# Shaping an antibody against a bacterial L7Ae family protein

An arginine on a strand of the target, a bacterial protein of the ribosomal L7Ae family, offers a binder both a long aliphatic stem and a hydrogen-bonding tip. The binder here is an antibody Fv, and all structures and changes in binding come from computation rather than experiment.

Target sequence: MLSELKNGPKVAGVKQTKRAIGDGRAVRVFLAKDADPRVTEPVEELCREKGIAVEHVPAMKELGAACGIAVGSAVAALVH

Starting design: VH: QVQLQESGPGLVKPSQTLSLTCSFSGFSLNTRGIKIGWIRQPSGKGLEWLAYIDGRDRKLYNPSLKSRLTISKDTSKNQVSLKITSVTAADTAVYFCARDLNNSFDYWGQGTLVTVSS VL: DIQMTQSTSSLSASVGDRVTITCRASQRIYSALAWYQQKPGKAVKLLIYYASKLQSGVPSRFSGSGSGTDYTLTISSLQQEDFATYFCQQFLLYPSTFGQGTKLEIK

Folding the sequences together gives this model.
Amino acid sequence: MLSELKNGPKVAGVKQTKRAIGDGRAVRVFLAKDADPRVTEPVEELCREKGIAVEHVPAMKELGAACGIAVGSAVAALVH
Amino acid sequence: QVQLQESGPGLVKPSQTLSLTCSFSGFSLNTRGIKIGWIRQPSGKGLEWLAYIDGRDRKLYNPSLKSRLTISKDTSKNQVSLKITSVTAADTAVYFCARDLNNSFDYWGQGTLVTVSS
Amino acid sequence: DIQMTQSTSSLSASVGDRVTITCRASQRIYSALAWYQQKPGKAVKLLIYYASKLQSGVPSRFSGSGSGTDYTLTISSLQQEDFATYFCQQFLLYPSTFGQGTKLEIK
């Protein structure tokens, strides 16, 4: 749910999100449905390996706005 | 018109393999964010998540069942199957399949009772 | 694993009452919680997802709230057809886990 993302500690973008997942800091990961699957699918697989549920959101613009950035984002994570 | 229906053997003897089939209609398993999950409920008890499979054949199992589970799909038949090996009385339950949409189960089958008895 | 606790296993109420059912997670779950209604012989119904969002086709007398570890399902005016068992589910981490259920009895 994007409201938790707006109000909590977060990272945006593929590199930061993958790092947060690998470091055990990611608690929820968001993937935009309109993003290129070549960008989002590696992140989704990493989540599956770690047992982290992913949330598919409608658009990159919506995900970027939830992170407080002016551009769209393909992926983001809520972190500790 | 999303529908799911479980079918199973009704009665299974201890140590045998329990096989279940979920037939579904009204949606595609290839849609992003959609999975089929299996959940069971022993009589008078809570629900236990068992496994999921998605349209890309990605799978996850409840580790508490120690790899006794195998989930598979047949896309040409709109079916998902679950096998549980080496069953005991503890595997007696109503078994449900459900559509998993963004990790909650928005449509369920009616369930099928499986009894493990000598 | 995240444990989900519904401390009340059964409760009784009358038609028209406001009913609250609670669910506690063993750790913070960031609103990754759903509520389900189960009646004997019927398919389980999703009522609430993301802690507070009403599923399509569910009557508006049902609502969800909570954050952190503590979540509630509220029925604002109990109807005869609301006799059922209610379960919460966390979907933050796998394995996904459910509360033990609260059976609602209508007087």
């Amino acid at each position: 749910m994007l409201s938790e993302l707006k109000n909590g500690p977060k990272v945006a973008g593929v590199k930061q999100t993958k790092r947060a997942i690998g470091d055990g800091r990611a608690v929820r990961v968001f993937l935009a449905k309109d993003a290129d699957p070549r960008v989002t699918e590696p992140v989704e697989e990493l989540c599956r390996e770690k047992g982290i549920a992913v949330e598919h959101v409608p658009a990159m613009k919506e995900l970027g706005a939830a992170c407080g950035i002016a551009v769209g984002s393909a992926v983001a994570a809520l972190v500790h | 018109q999303v529908q799911l229906q479980e079918s199973g053997p009704g009665l299974v003897k201890p140590s045998q393999t329990l096989s279940l089939t979920c037939s579904f209609s009204g949606f595609s398993l290839n849609t992003r964010g959609i999975k089929i999950g299996w959940i069971r409920q022993p009589s008078g008890k809570g629900l236990e998540w068992l496994a999921y499979i998605d349209g890309r054949d990605r799978k996850l199992y409840n580790p508490s069942l120690k790899s006794r589970l195998t989930i598979s799909k047949d896309t040409s038949k709109n079916q998902v199957s679950l096998k549980i090996t080496s069953v005991t009385a503890a595997d007696t339950a109503v078994y449900f399949c459900a559509r998993d949409l963004n990790n909650s189960f928005d449509y369920w089958g009616q369930g099928t009772l499986v009894t493990v008895s000598s | 694993d995240i444990q989900m606790t519904q401390s009340t296993s059964s409760l009784s109420a009358s038609v028209g009452d406001r009913v609250t059912i609670t669910c506690r997670a063993s750790q913070r779950i960031y609103s990754a919680l759903a509520w389900y209604q189960q009646k004997p012989g019927k398919a389980v119904k999703l009522l609430i997802y993301y802690a507070s969002k009403l599923q399509s086709g569910v009557p508006s007398r049902f609502s969800g709230s909570g954050s952190g570890t503590d979540y509630t399902l509220t029925i604002s005016s109990l109807q005869q057809e609301d006799f059922a068992t209610y379960f919460c589910q966390q979907f933050l981490l796998y394995p996904s886990t459910f509360g033990q259920g609260t059976k609602l009895e209508i007087k």

Numbering runs sequentially along each chain. Initially that arginine, target R28, rests against light-chain F91 and L92. Nearby, CDR-L3 and CDR-H3 hydrogen-bond to the target backbone between G51 and H56, while CDR-H2 faces a target helix bearing E41, E44 and R48. Each variant is made from and compared with the parent, the best design so far.

## The light-chain loops at the target's strands

For the variant with light-chain Y30K and F91M, predicted affinity declines sharply. In the parent, Y30 lies against target V27 and L78, while F91 meets target R28 through packing and a backbone hydrogen bond. The variant cannot be placed reliably. Losing aromatic surface may be the cause, but the mutations' effects cannot be separated.

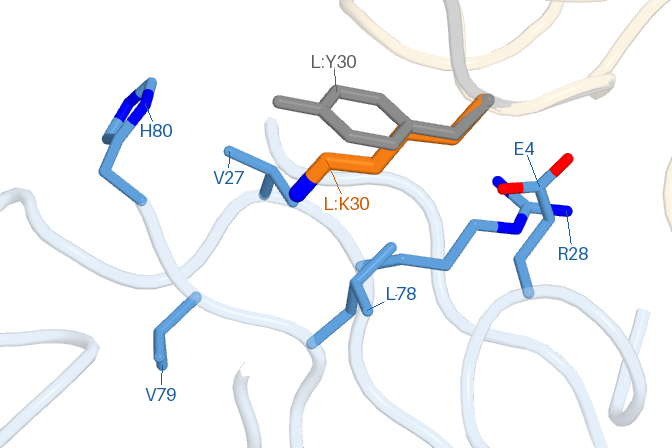
Light-chain Y30K is overlaid on the parent's pose, with the old side chain gray, the new one orange, and target residues including V27, R28 and L78 blue. Here and below, any dashes link polar atoms that lie close in one sampled model; the discussion ignores those that don't recur across predictions.

With light-chain Y30H alone, the prediction is far worse, and the binding geometry is again uncertain. Histidine keeps a ring but is smaller and more polar than tyrosine. Like lysine, it probably makes a poor cover for the hydrophobic target residues V27 and L78.

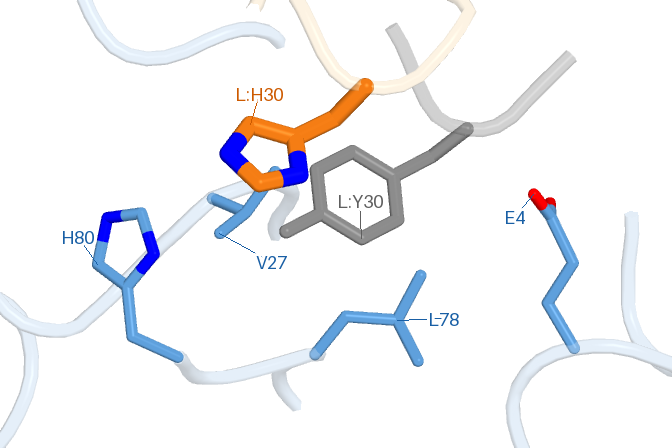
Light-chain Y30H is shown with target E4, V27, L78 and H80.

Carrying heavy-chain K59L and light-chain Y94N, the modelled complex appears much less stable than the parent. There, the K59 backbone bonds to target R48, while Y94 bonds backbone to backbone with target G51 and covers G51 and A53. No dependable structure emerges. Asparagine may be too small to cover that surface, though either mutation could be responsible.

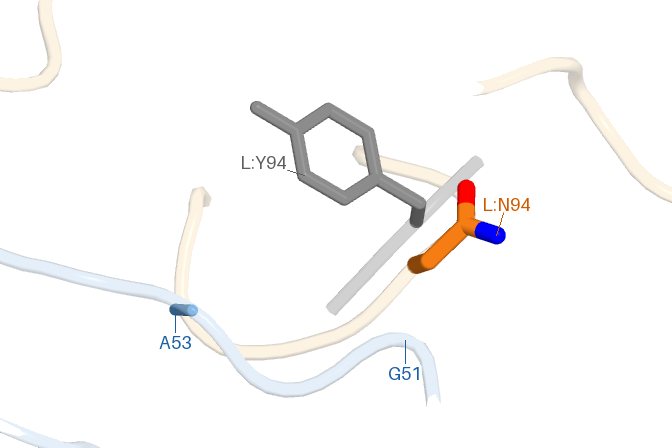
Light-chain Y94N is shown beside target G51 and A53.

For the variant with heavy-chain K59P and light-chain L92G, predicted affinity falls steeply. Proline makes no lasting contact in place of the bond to target R48. Glycine only grazes target V27 and A53, whereas leucine lay against R28 and bonded to the A53 backbone. Elsewhere, new salt bridges form, but heavy-chain R32 and N102 lose bonds to the target backbone, suggesting a disturbance across the interface.

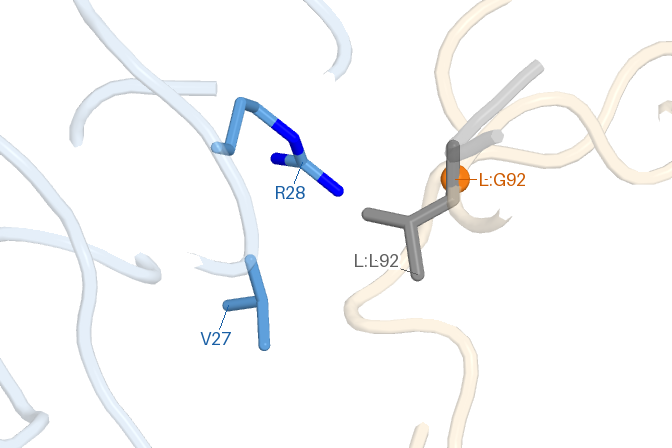
Light-chain L92G is shown with target V27 and R28.

## CDR-H1 and the third loops

With heavy-chain R32E, the computed result is far worse. Arginine hydrogen-bonds to target T40 and the K33 backbone. Glutamate loses both bonds and puts negative charge near target E44, so repulsion probably adds to the cost.

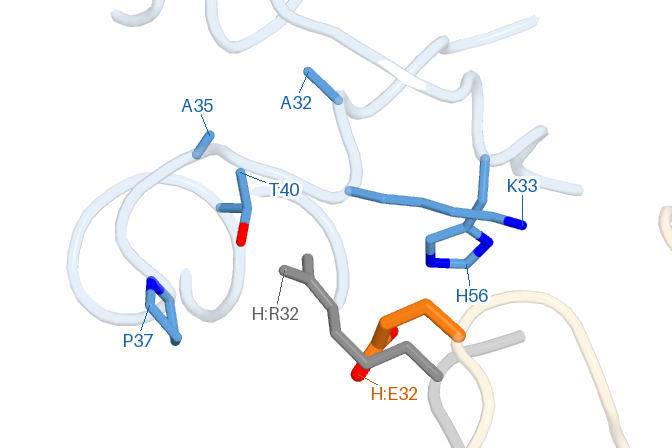
Heavy-chain R32E is shown among target residues including K33, A35, P37 and T40.

Carrying heavy-chain N102W and light-chain L92Q, the complex is predicted to be much less stable. The parent's N102 fits against target E55 and H56 and bonds to the H56 backbone. Tryptophan may crowd this spot, and glutamine may suit the stem of target R28 less well than leucine. Without a trustworthy structure, both explanations remain tentative.

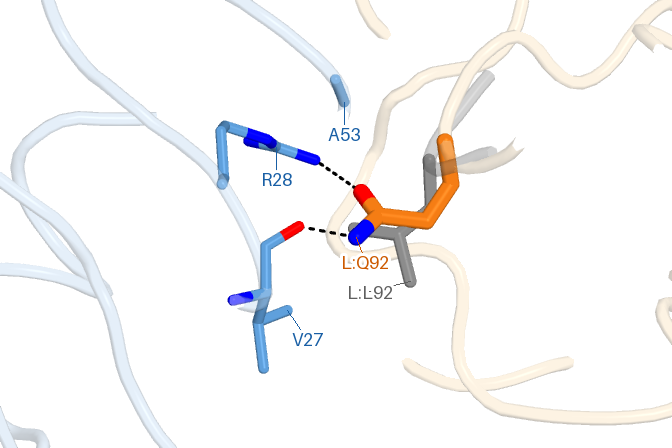
Light-chain L92Q is shown with target V27, R28 and A53.

For the light-chain Y94L variant, expected affinity drops greatly, and its position on the target is unresolved. Leucine could in principle keep the backbone bond to target G51, so the side chain itself seems to matter. A flat ring probably covers the small target residues G51 and A53 better than leucine or asparagine can.

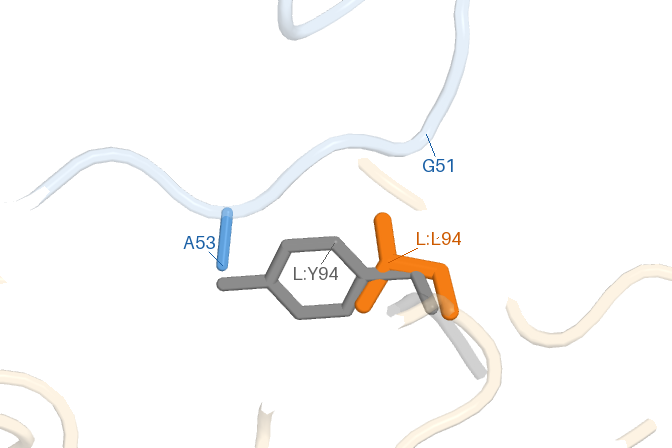
Light-chain Y94L is overlaid on the parent's pose beside target G51 and A53.

With light-chain L93R, the prediction is better. Leucine touches only target I52. Arginine keeps that contact, adds packing against target V27 and hydrogen-bonds to the backbone of A26 and V27, although light-chain Y30 leaves target L78. Its stem apparently does leucine's job while its tip reaches backbone carbonyls. This variant becomes the parent.

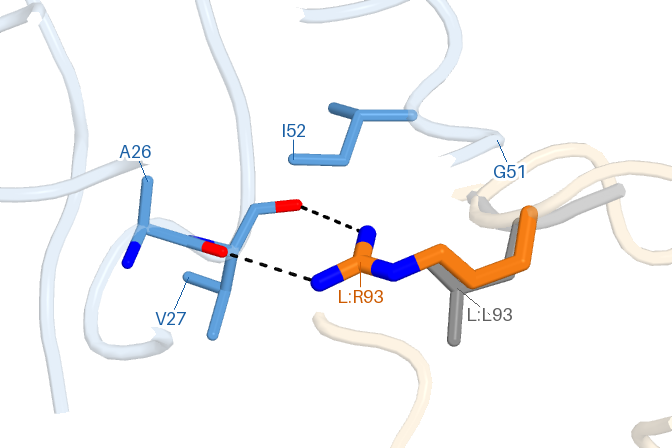
Light-chain L93R is shown with target A26, V27, G51 and I52.

## The target's amino terminus and strand edge

Carrying light-chain K53Y, the modelled complex appears less stable than the parent. Lysine only brushes target M1, whereas tyrosine settles against it. Light-chain Y30 also regains target L78, but heavy-chain N103 loses its packing against target A53. Added contact in one place may thus be paid for in another.

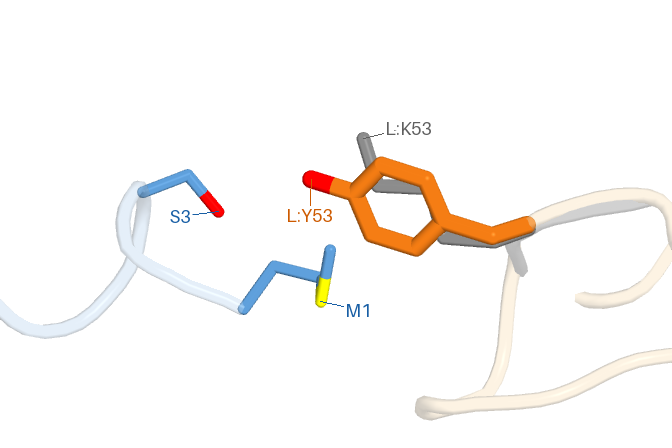
Light-chain K53Y is shown near target M1 and S3.

For the heavy-chain N103D variant, predicted affinity declines sharply. Asparagine rests on target A53 and bonds to the V54 backbone, while aspartate scarcely engages either. Its side chain cannot donate a hydrogen bond and may be repelled by target E55. Light-chain R93 also loses its hold on target V27.

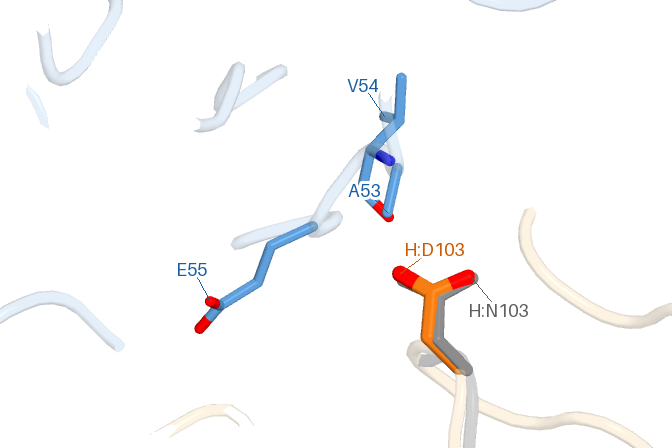
Heavy-chain N103D is shown with target A53, V54 and E55.

With light-chain L92A, the computed result is far worse, and no reliable arrangement is found. This variant isolates position 92. Alanine is probably too short to replace leucine against target R28, and a need for hydrophobic bulk would also fit the glycine and glutamine variants.

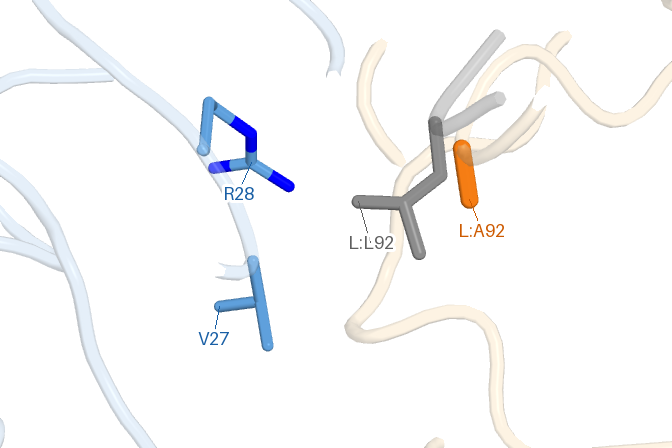
Light-chain L92A is shown beside target V27 and R28.

Carrying heavy-chain N102S and light-chain Y50F, the complex is predicted to be much less stable. The parent's Y50 touches target M1, R28 and E55 and hydrogen-bonds to E55. Phenylalanine lacks the hydroxyl, and serine may fall short of the target H56 backbone. The new contacts are uncertain, and neither mutation can be blamed alone.

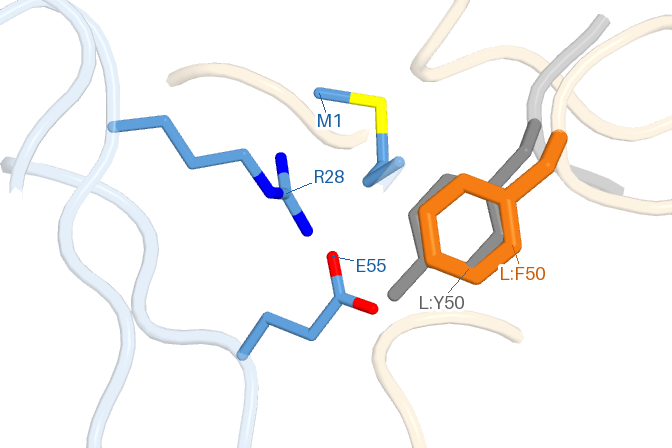
Light-chain Y50F is shown with target M1, R28 and E55.

## The helical face and the interface margins

For the variant with heavy-chain R58N and light-chain F91G, predicted affinity improves. R58 forms a salt bridge with target E44 but also lies against the positively charged target R48. Asparagine gives up the bridge, keeps the packing and hydrogen-bonds to R48. In this parent F91 only skims target A53, as does glycine. Relief of repulsion is a plausible explanation, though neither mutation is tested alone. Both pass into the new parent.

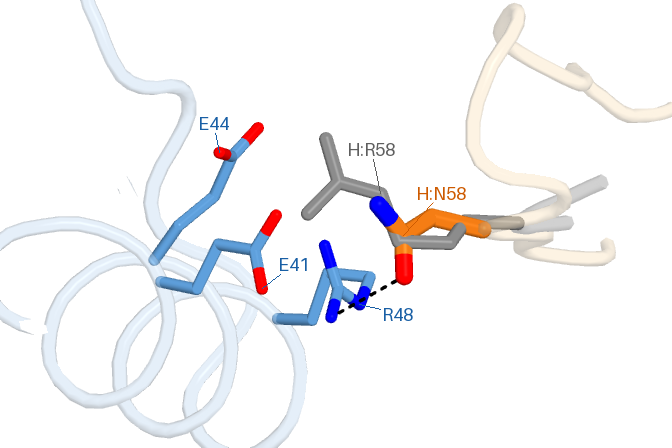
Heavy-chain R58N is shown with target E41, E44 and R48.

With light-chain K53Y in this background, the prediction is worse. Here lysine rests against target M1, and tyrosine finds no persistent partner. Light-chain Y30 and Y94 also lose packing against target R28 and I52, respectively. Since tyrosine fares worse with or without touching M1, that contact alone does not explain the preference for lysine.

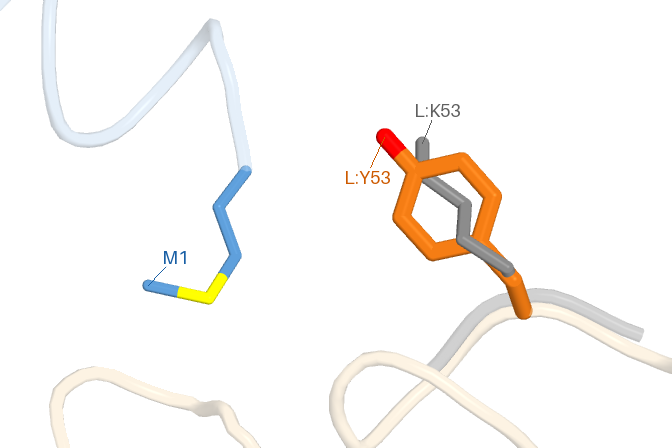
Light-chain K53Y is shown beside target M1.

Carrying heavy-chain K35D, the modelled complex appears far less stable than the parent. Neither residue contacts the target consistently, yet the antibody shifts and heavy-chain R32 loses its bonds to the backbone of target K33 and A35. The charge reversal probably acts indirectly, perhaps by changing how CDR-H1 is held.

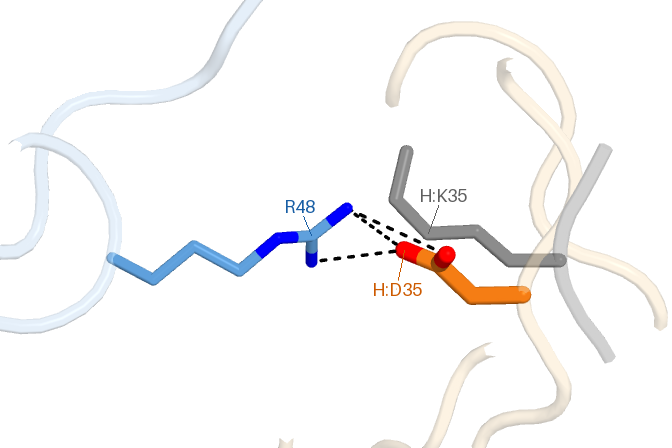
Heavy-chain K35D is shown with target R48.

## The whole interface

The best design carries heavy-chain R58N with light-chain F91G and L93R. It is predicted to bind far better than the start, and its interface is modelled with confidence.

Final design: VH: QVQLQESGPGLVKPSQTLSLTCSFSGFSLNTRGIKIGWIRQPSGKGLEWLAYIDGRDNKLYNPSLKSRLTISKDTSKNQVSLKITSVTAADTAVYFCARDLNNSFDYWGQGTLVTVSS VL: DIQMTQSTSSLSASVGDRVTITCRASQRIYSALAWYQQKPGKAVKLLIYYASKLQSGVPSRFSGSGSGTDYTLTISSLQQEDFATYFCQQGLRYPSTFGQGTKLEIK

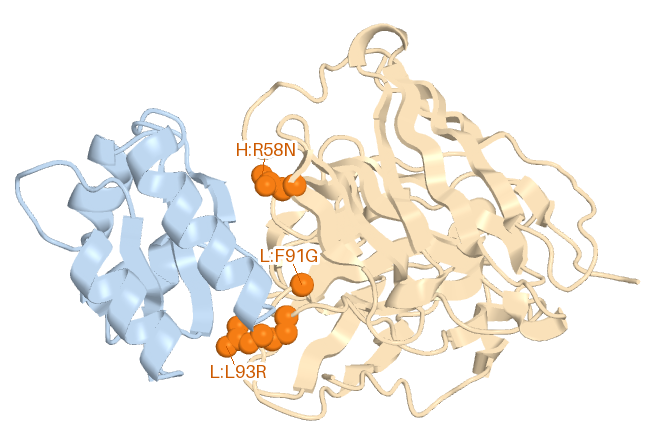
The final complex shows the target in pale blue, the binder in pale orange and the side chains that differ from the start as orange spheres.

The predictions favor a binder that hydrogen-bonds to this target's exposed backbone. Arginine suits light-chain 93, reaching target A26 and V27, and heavy-chain 32, reaching target K33 and A35. Neutral asparagine suits heavy-chain 103 and, on paired evidence only, 102, along target V54 and H56.

For packing, they favor light-chain tyrosines at 30, over target V27, and 94, over target G51 and A53, with light-chain L92 against target R28. Near target M1, light-chain 53 does better as lysine than as tyrosine. Paired mutations tentatively support light-chain Y50 and a neutral hydrogen-bonding residue at heavy-chain 58 beside target R48, a setting in which light-chain 91 tolerates glycine.

The predictions disfavor shrinking light-chain 30, 92 or 94, and placing acidic side chains at heavy-chain 32, 103 or 35, even though the last makes no lasting contact with the target.